The target is a VOC domain-containing protein from Bacillales: MSKVLRFELQVPNPEEAIQFYTNSFGWKFEKMPGPHDYWFIITGESDRPGIDGGLMKSPDGATRTTNSIEVPSVDEYINKVTENGGQVVVPKTAIPNMGYFAYCIDNQGLLFGVCEENIEA

The starting binder is an antibody Fv with a heavy and a light chain: VH: QVQLQQSGPRLVRPSQTLSLTCAISGDSITNSDYAWSWIRQSPSRGLEWLGRTTVGGSGSNDYAVSVKSRITVNPDTSRNQFTLQLNSVTPEDTALYYCAREELDERFNIPRAFDYWGQGTLVTVSS VL: QSALTQPASVSGSPGQSITISCTGTSSDKNGVYFANWYQQHPDKAPKVLLYEVNKRPSGVSSRFSGSKSGNTASLTISGLQAEDQADYHCSSLEDMFTTVFGGGTKLTVL

The site centers on a hydrophobic stretch of the target, strand residues Val88, Val89 and Val90 followed by Pro91. Around it lie Thr93, a helix bearing Asn79 and Thr82, and loops bearing His36 and Asp60. At the start, heavy CDR-H3 rests on Val89 and Val90, while light CDR-L3 covers Pro91 and Thr93.

Numbering is sequential along each chain rather than by an antibody scheme. Every structure here is predicted, and every binding outcome is inferred from those predictions, with nothing measured. Each mutant is built from and compared with the incumbent, the best design so far.

## Mutant 1: light 33

Light Tyr33→Phe, in CDR-L1, is expected to help. The tyrosine has no stable contact with the target, whereas the phenylalanine lies against target Val88, Val89, Val90 and Pro91. Losing the hydroxyl plausibly lets the ring settle more readily on this nonpolar surface. The mutant becomes the incumbent.

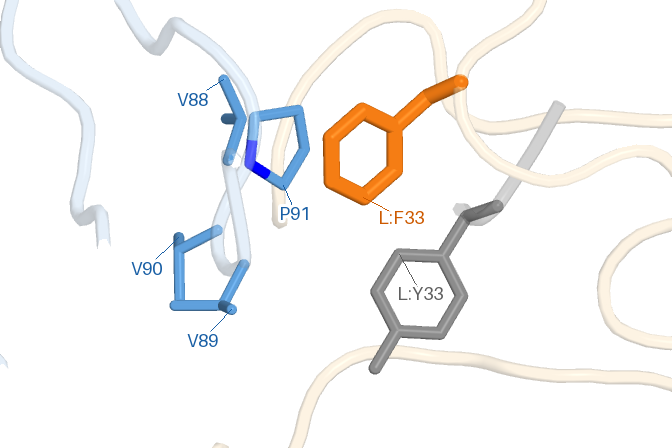
Light Tyr33→Phe beside target Val88 to Pro91, with the old binder laid onto the new pose, the old side chain gray, the new one orange and target residues blue. These views use one predicted model apiece and draw its polar contacts as dashes; a bond that most other predictions lack is treated as absent in the text.

## Mutant 2: heavy 108 and 110, light 96

Heavy Phe108→Asn, heavy Ile110→Val and light Met96→Asp have a strongly negative predicted effect. In the incumbent, heavy Phe108 covers target Val89, Val90 and Leu111, and heavy Ile110 meets Val90. Light Met96 sits against target Val90, Pro91, Thr93 and Phe101, with a backbone hydrogen bond to Thr93.

The mutant cannot be placed reliably on the target. Stripping hydrophobic surface from both CDR3 loops is a likely cause, though no single mutation can be blamed. The incumbent stays.

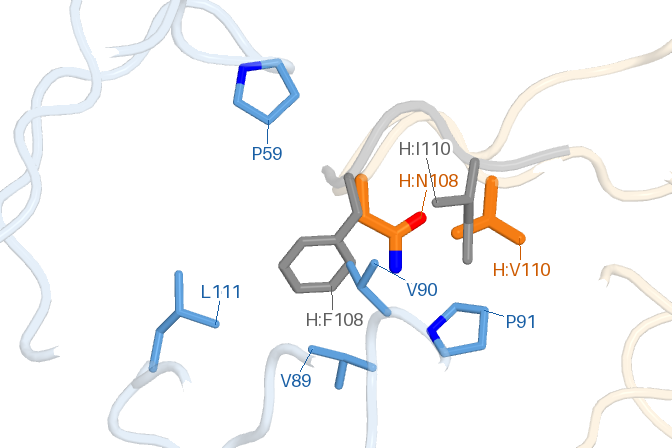
Heavy Phe108→Asn and Ile110→Val, laid onto the incumbent's pose near target Val89, Val90 and Leu111.

## Mutant 3: light 30 and 33

With light Asn30→Ser and Phe33→Tyr, the antibody is far less likely to bind, by the model. Light Asn30 touches target Pro91 and Lys92 and hydrogen-bonds to the Lys92 backbone, but the shorter serine hardly reaches either. Light Tyr33 shifts toward the target helix, contacting Ile78, Thr82 and Val88 and hydrogen-bonding to Asn79.

Heavy Asp62, in the framework, also loses its hydrogen bond to target His36. The helix contacts apparently do not repay these losses, and neither mutation is kept.

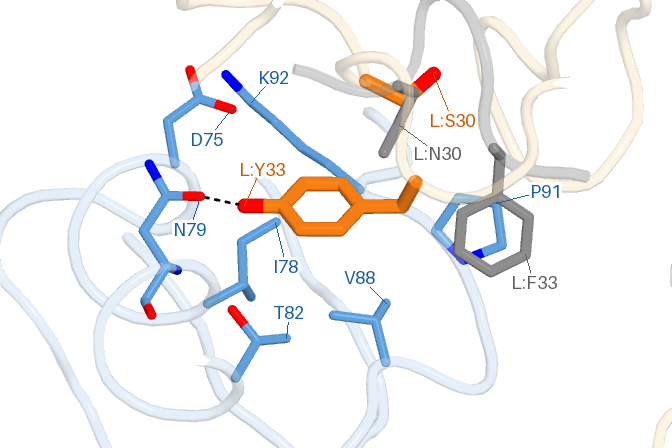
Light Asn30→Ser and Phe33→Tyr among target Ile78, Asn79, Thr82, Val88, Pro91 and Lys92.

## Mutant 4: light 95 and 96

Light Asp95→Tyr with Met96→Phe is computed to be highly unfavorable. Both original CDR-L3 residues rest on target Thr93, and no dependable pose emerges once they are replaced. Two adjacent rings may be too bulky here. The incumbent is unchanged.

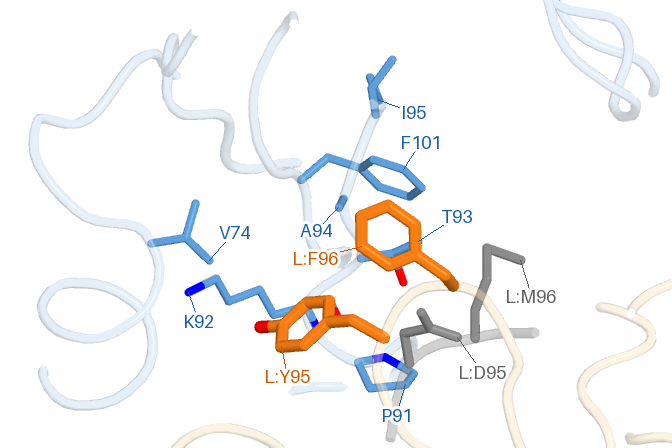
Light Asp95→Tyr and Met96→Phe, overlaid on the incumbent's pose by target Pro91, Thr93 and Phe101.

## Mutant 5: heavy 110, light 33

Pairing heavy Ile110→Tyr with light Phe33→Tyr is expected to hurt badly. Both original side chains touch target Val90, so larger, more polar replacements could crowd that patch. The mutant's pose is too uncertain to confirm this, and the pair is dropped.

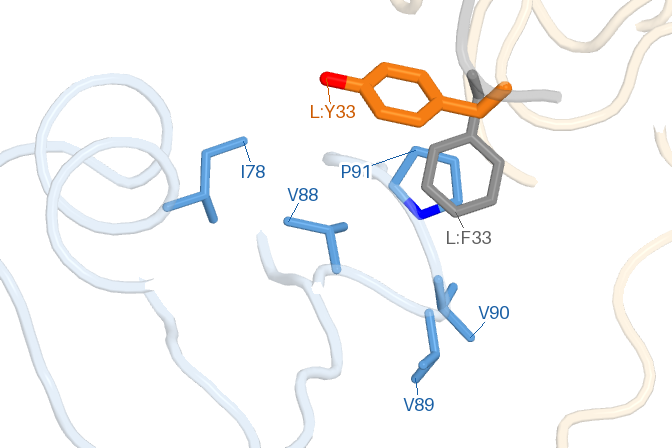
Light Phe33→Tyr near target Ile78 and Val88 to Pro91.

## Mutant 6: heavy 61, light 30 and 96

For heavy Asn61→Leu, light Asn30→Tyr and light Met96→Ile, the predicted effect is sharply negative. Heavy Asn61, in CDR-H2, only grazes target Pro35, while the two light residues hold the target from Val90 to Thr93. The light mutations therefore seem likelier culprits, though the new contacts are unresolved. None is retained.

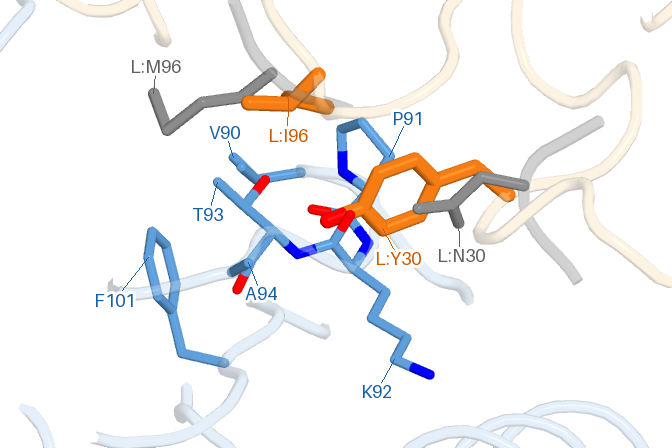
Light Asn30→Tyr and Met96→Ile, placed on the incumbent's pose by target Val90 to Thr93 and Phe101.

## Mutant 7: light 96

Light Met96→Ile alone makes binding much less likely, by the model. The complex loses its well-defined pose, so this mutation could by itself account for the previous result. Isoleucine is hydrophobic like methionine but branches next to the backbone, which may fit poorly where that backbone hydrogen-bonds to target Thr93. The incumbent stands.

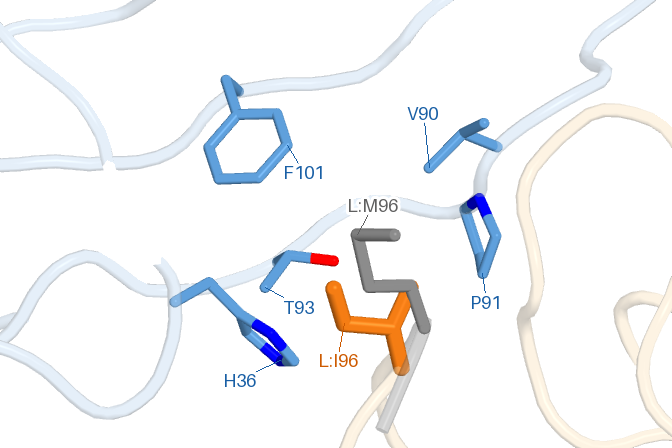
Light Met96→Ile with target Val90, Pro91, Thr93 and Phe101.

## Mutant 8: heavy 107 and 110, light 33

Heavy Arg107→Ile, heavy Ile110→Val and light Phe33→Tyr are together computed to be unfavorable. Heavy Ile107 removes a positive charge near target Arg64 but makes only glancing contact. Heavy Val110 keeps target Val90 and adds Pro91. Heavy Phe108 gains target Tyr103, and light Phe34 gains target Val88 and Val89.

Light Tyr33, however, again leaves target Val89 to Pro91 for the helix. That may outweigh the gains, but the contacts do not settle it. All three mutations are discarded.

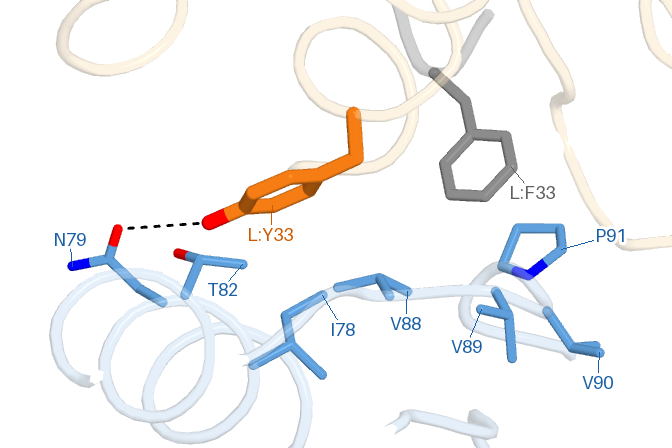
Light Phe33→Tyr with target Ile78, Asn79, Thr82 and Val88 to Pro91.

## Mutant 9: heavy 107 and 108

Heavy Arg107→Glu and Phe108→His are expected to hurt greatly. Glutamate could in principle attract target Arg64, but target Asp60 is also nearby. Histidine offers a smaller, more polar ring to target Val89, Val90 and Leu111. Without a trustworthy pose, either mutation could be responsible, and the incumbent remains.

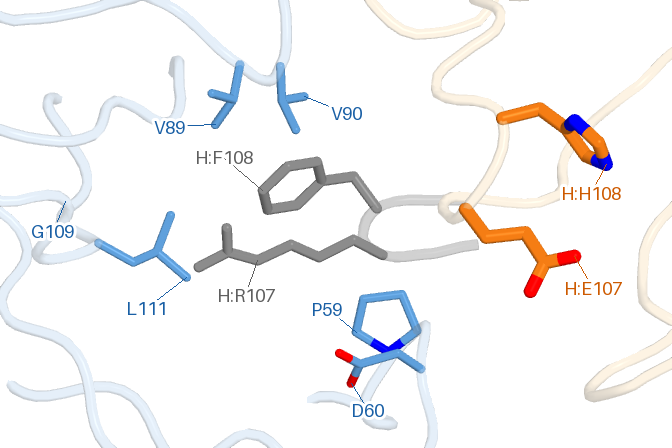
Heavy Arg107→Glu and Phe108→His, laid onto the incumbent's pose near target Asp60, Val89, Val90 and Leu111.

## Mutant 10: heavy 107, light 93 and 96

Combining heavy Arg107→Leu with light Leu93→Ile and Met96→Arg gives a large negative predicted effect. The mutations reshape light 93, which rests on target Pro91, and put a charge at light 96, which faces target Val90 and Phe101. Burying that charge would probably be costly, although no reliable pose shows it. This mutant is set aside.

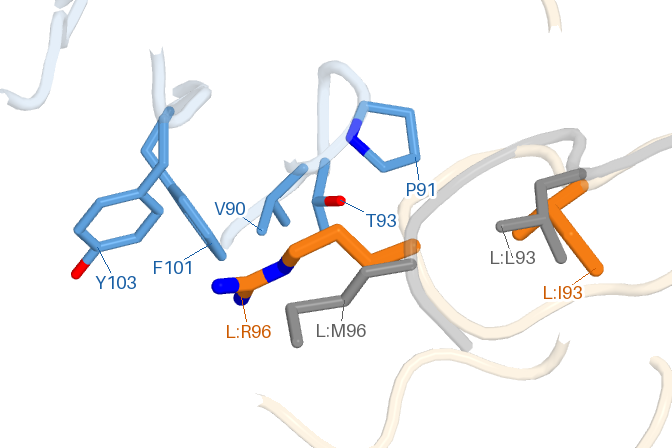
Light Leu93→Ile and Met96→Arg, overlaid on the incumbent's pose by target Val90, Pro91, Thr93 and Phe101.

## Mutant 11: heavy 106, light 96

Heavy Glu106→Leu with light Met96→Gln is computed to be highly favorable. The glutamate only brushes target Asp60, whereas leucine packs against it without bringing a like charge. Light Gln96 preserves contact with target Val90 and Thr93 and the backbone hydrogen bond, though it gives up Pro91 and Phe101. Like methionine, it is uncharged, flexible and slender near the backbone, which may be why it fits.

Heavy Phe108 loses target Val90, and light Phe97 loses target Thr93, so more packing is not the explanation. Neither mutation is tested alone, and both enter the new incumbent.

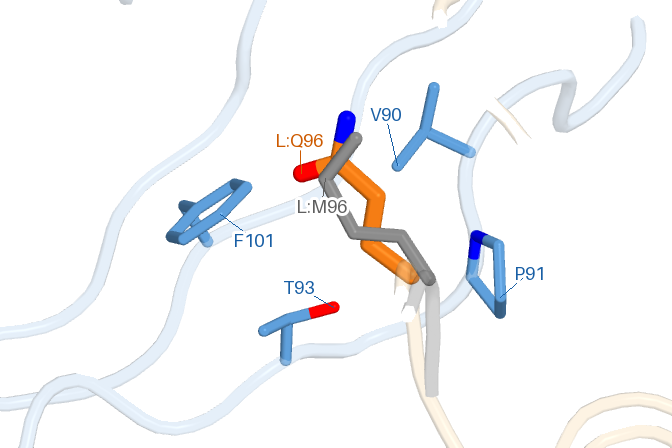
Light Met96→Gln beside target Val90, Pro91, Thr93 and Phe101.

## Mutant 12: heavy 105, light 33 and 97

With heavy Asp105→Asn, light Phe33→Tyr and light Phe97→Trp, the antibody is more likely to bind, by the model. Heavy 105 has no lasting target contact in either form. Light Trp97 still packs against target His36 and adds a hydrogen bond, which phenylalanine's ring cannot supply.

This time light Tyr33 lies on target Val88 and Pro91, while its neighbors engage the helix: light Lys29 touches target Asn79, and light Asn30 hydrogen-bonds to target Asn79 and Thr82. Tyrosine's fit thus seems to depend on its surroundings. All three mutations carry forward, with their individual shares unknown.

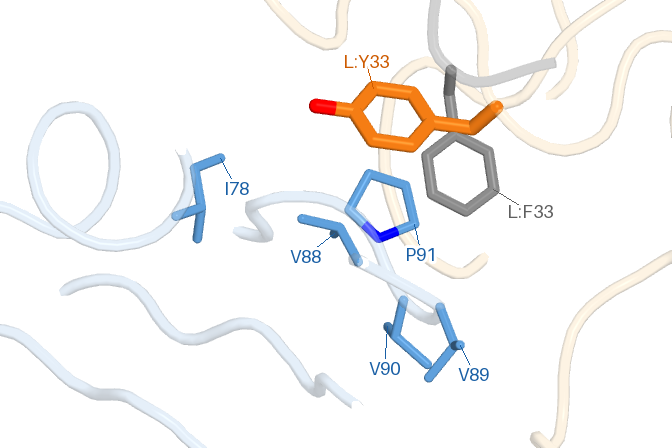
Light Phe33→Tyr alongside target Ile78 and Val88 to Pro91.

## Mutant 13: heavy 60, light 30 and 97

Heavy Ser60→Asn, light Asn30→Gln and light Trp97→Thr are expected to hurt. Heavy Asn60 packs against and hydrogen-bonds to target His36, which serine only skimmed, and light Gln96 gains target Phe101. But light Thr97 loses target His36, heavy Asp62 loses its bond to that histidine, and light Gln30 lets go of the helix. The lost hydrogen bonds probably outweigh the new one, and the incumbent holds.

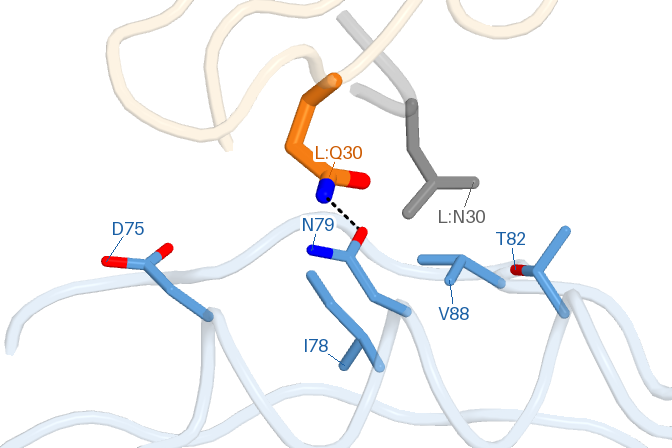
Light Asn30→Gln near target Ile78, Asn79 and Thr82.

## Mutant 14: heavy 107, light 97

For heavy Arg107→Ile with light Trp97→His, the predicted effect is strongly negative. Heavy Arg107 now only skirts target Asp60 and Arg64, while light Trp97 engages target His36 directly. The smaller histidine may not reproduce that contact, but the pose is unresolved and the cause uncertain. Neither mutation is adopted.

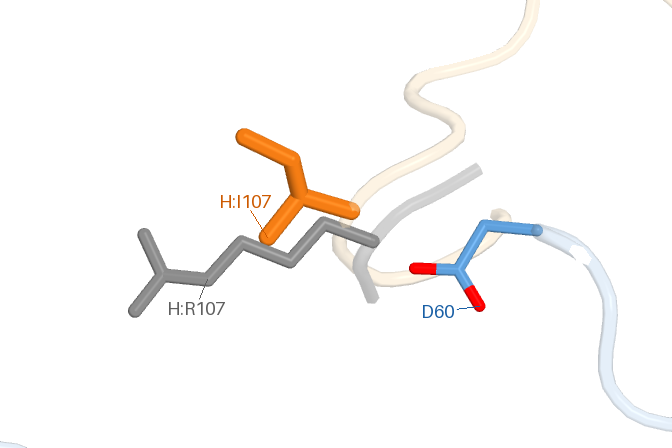
Heavy Arg107→Ile, placed on the incumbent's pose near target Asp60.

## What the target wants

The best design overall is mutant 12, predicted to be far more likely to bind than the start: VH: QVQLQQSGPRLVRPSQTLSLTCAISGDSITNSDYAWSWIRQSPSRGLEWLGRTTVGGSGSNDYAVSVKSRITVNPDTSRNQFTLQLNSVTPEDTALYYCAREELNLRFNIPRAFDYWGQGTLVTVSS VL: QSALTQPASVSGSPGQSITISCTGTSSDKNGVYFANWYQQHPDKAPKVLLYEVNKRPSGVSSRFSGSKSGNTASLTISGLQAEDQADYHCSSLEDQWTTVFGGGTKLTVL

It carries heavy Asp105→Asn and Glu106→Leu, and light Met96→Gln and Phe97→Trp. Light 33 is back to its starting tyrosine.

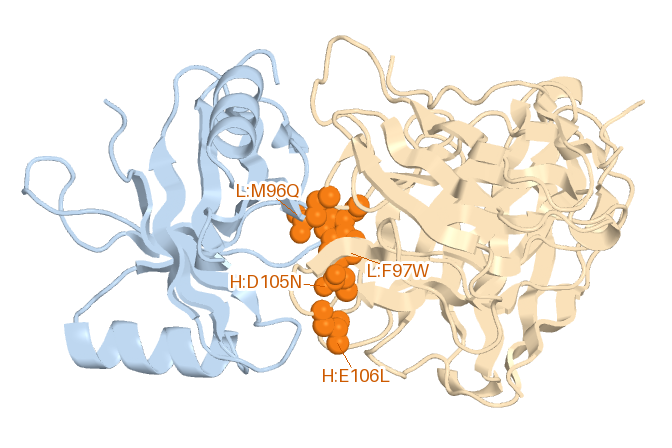
The final complex, with the target pale blue, the binder pale orange and side chains that differ from the start as orange spheres.

The predictions favor hydrophobic cover over target Val88 to Pro91, supplied by heavy Phe108 and Ile110, light Phe34 and Leu93, and a ring at light 33. There, phenylalanine wins the only isolated comparison, although tyrosine is accommodated in the final combination. At light 96 they favor a flexible, uncharged side chain, glutamine or methionine, that preserves the backbone bond to target Thr93.

Around this core they favor hydrogen bonds from light Trp97 and heavy Asp62 to target His36, heavy Ser58 to target Asp37, and light Asn30 to the target helix. Heavy Leu106 and Asn109 add packing on target Asp60 and Pro59, respectively.

The clearest thing to avoid is isoleucine at light 96. On evidence from combined mutations only, the predictions also disfavor charged or aromatic residues there, polar replacements for heavy Phe108, threonine or histidine at light 97, and substitutions at light Asn30 or heavy Arg107 and Ile110.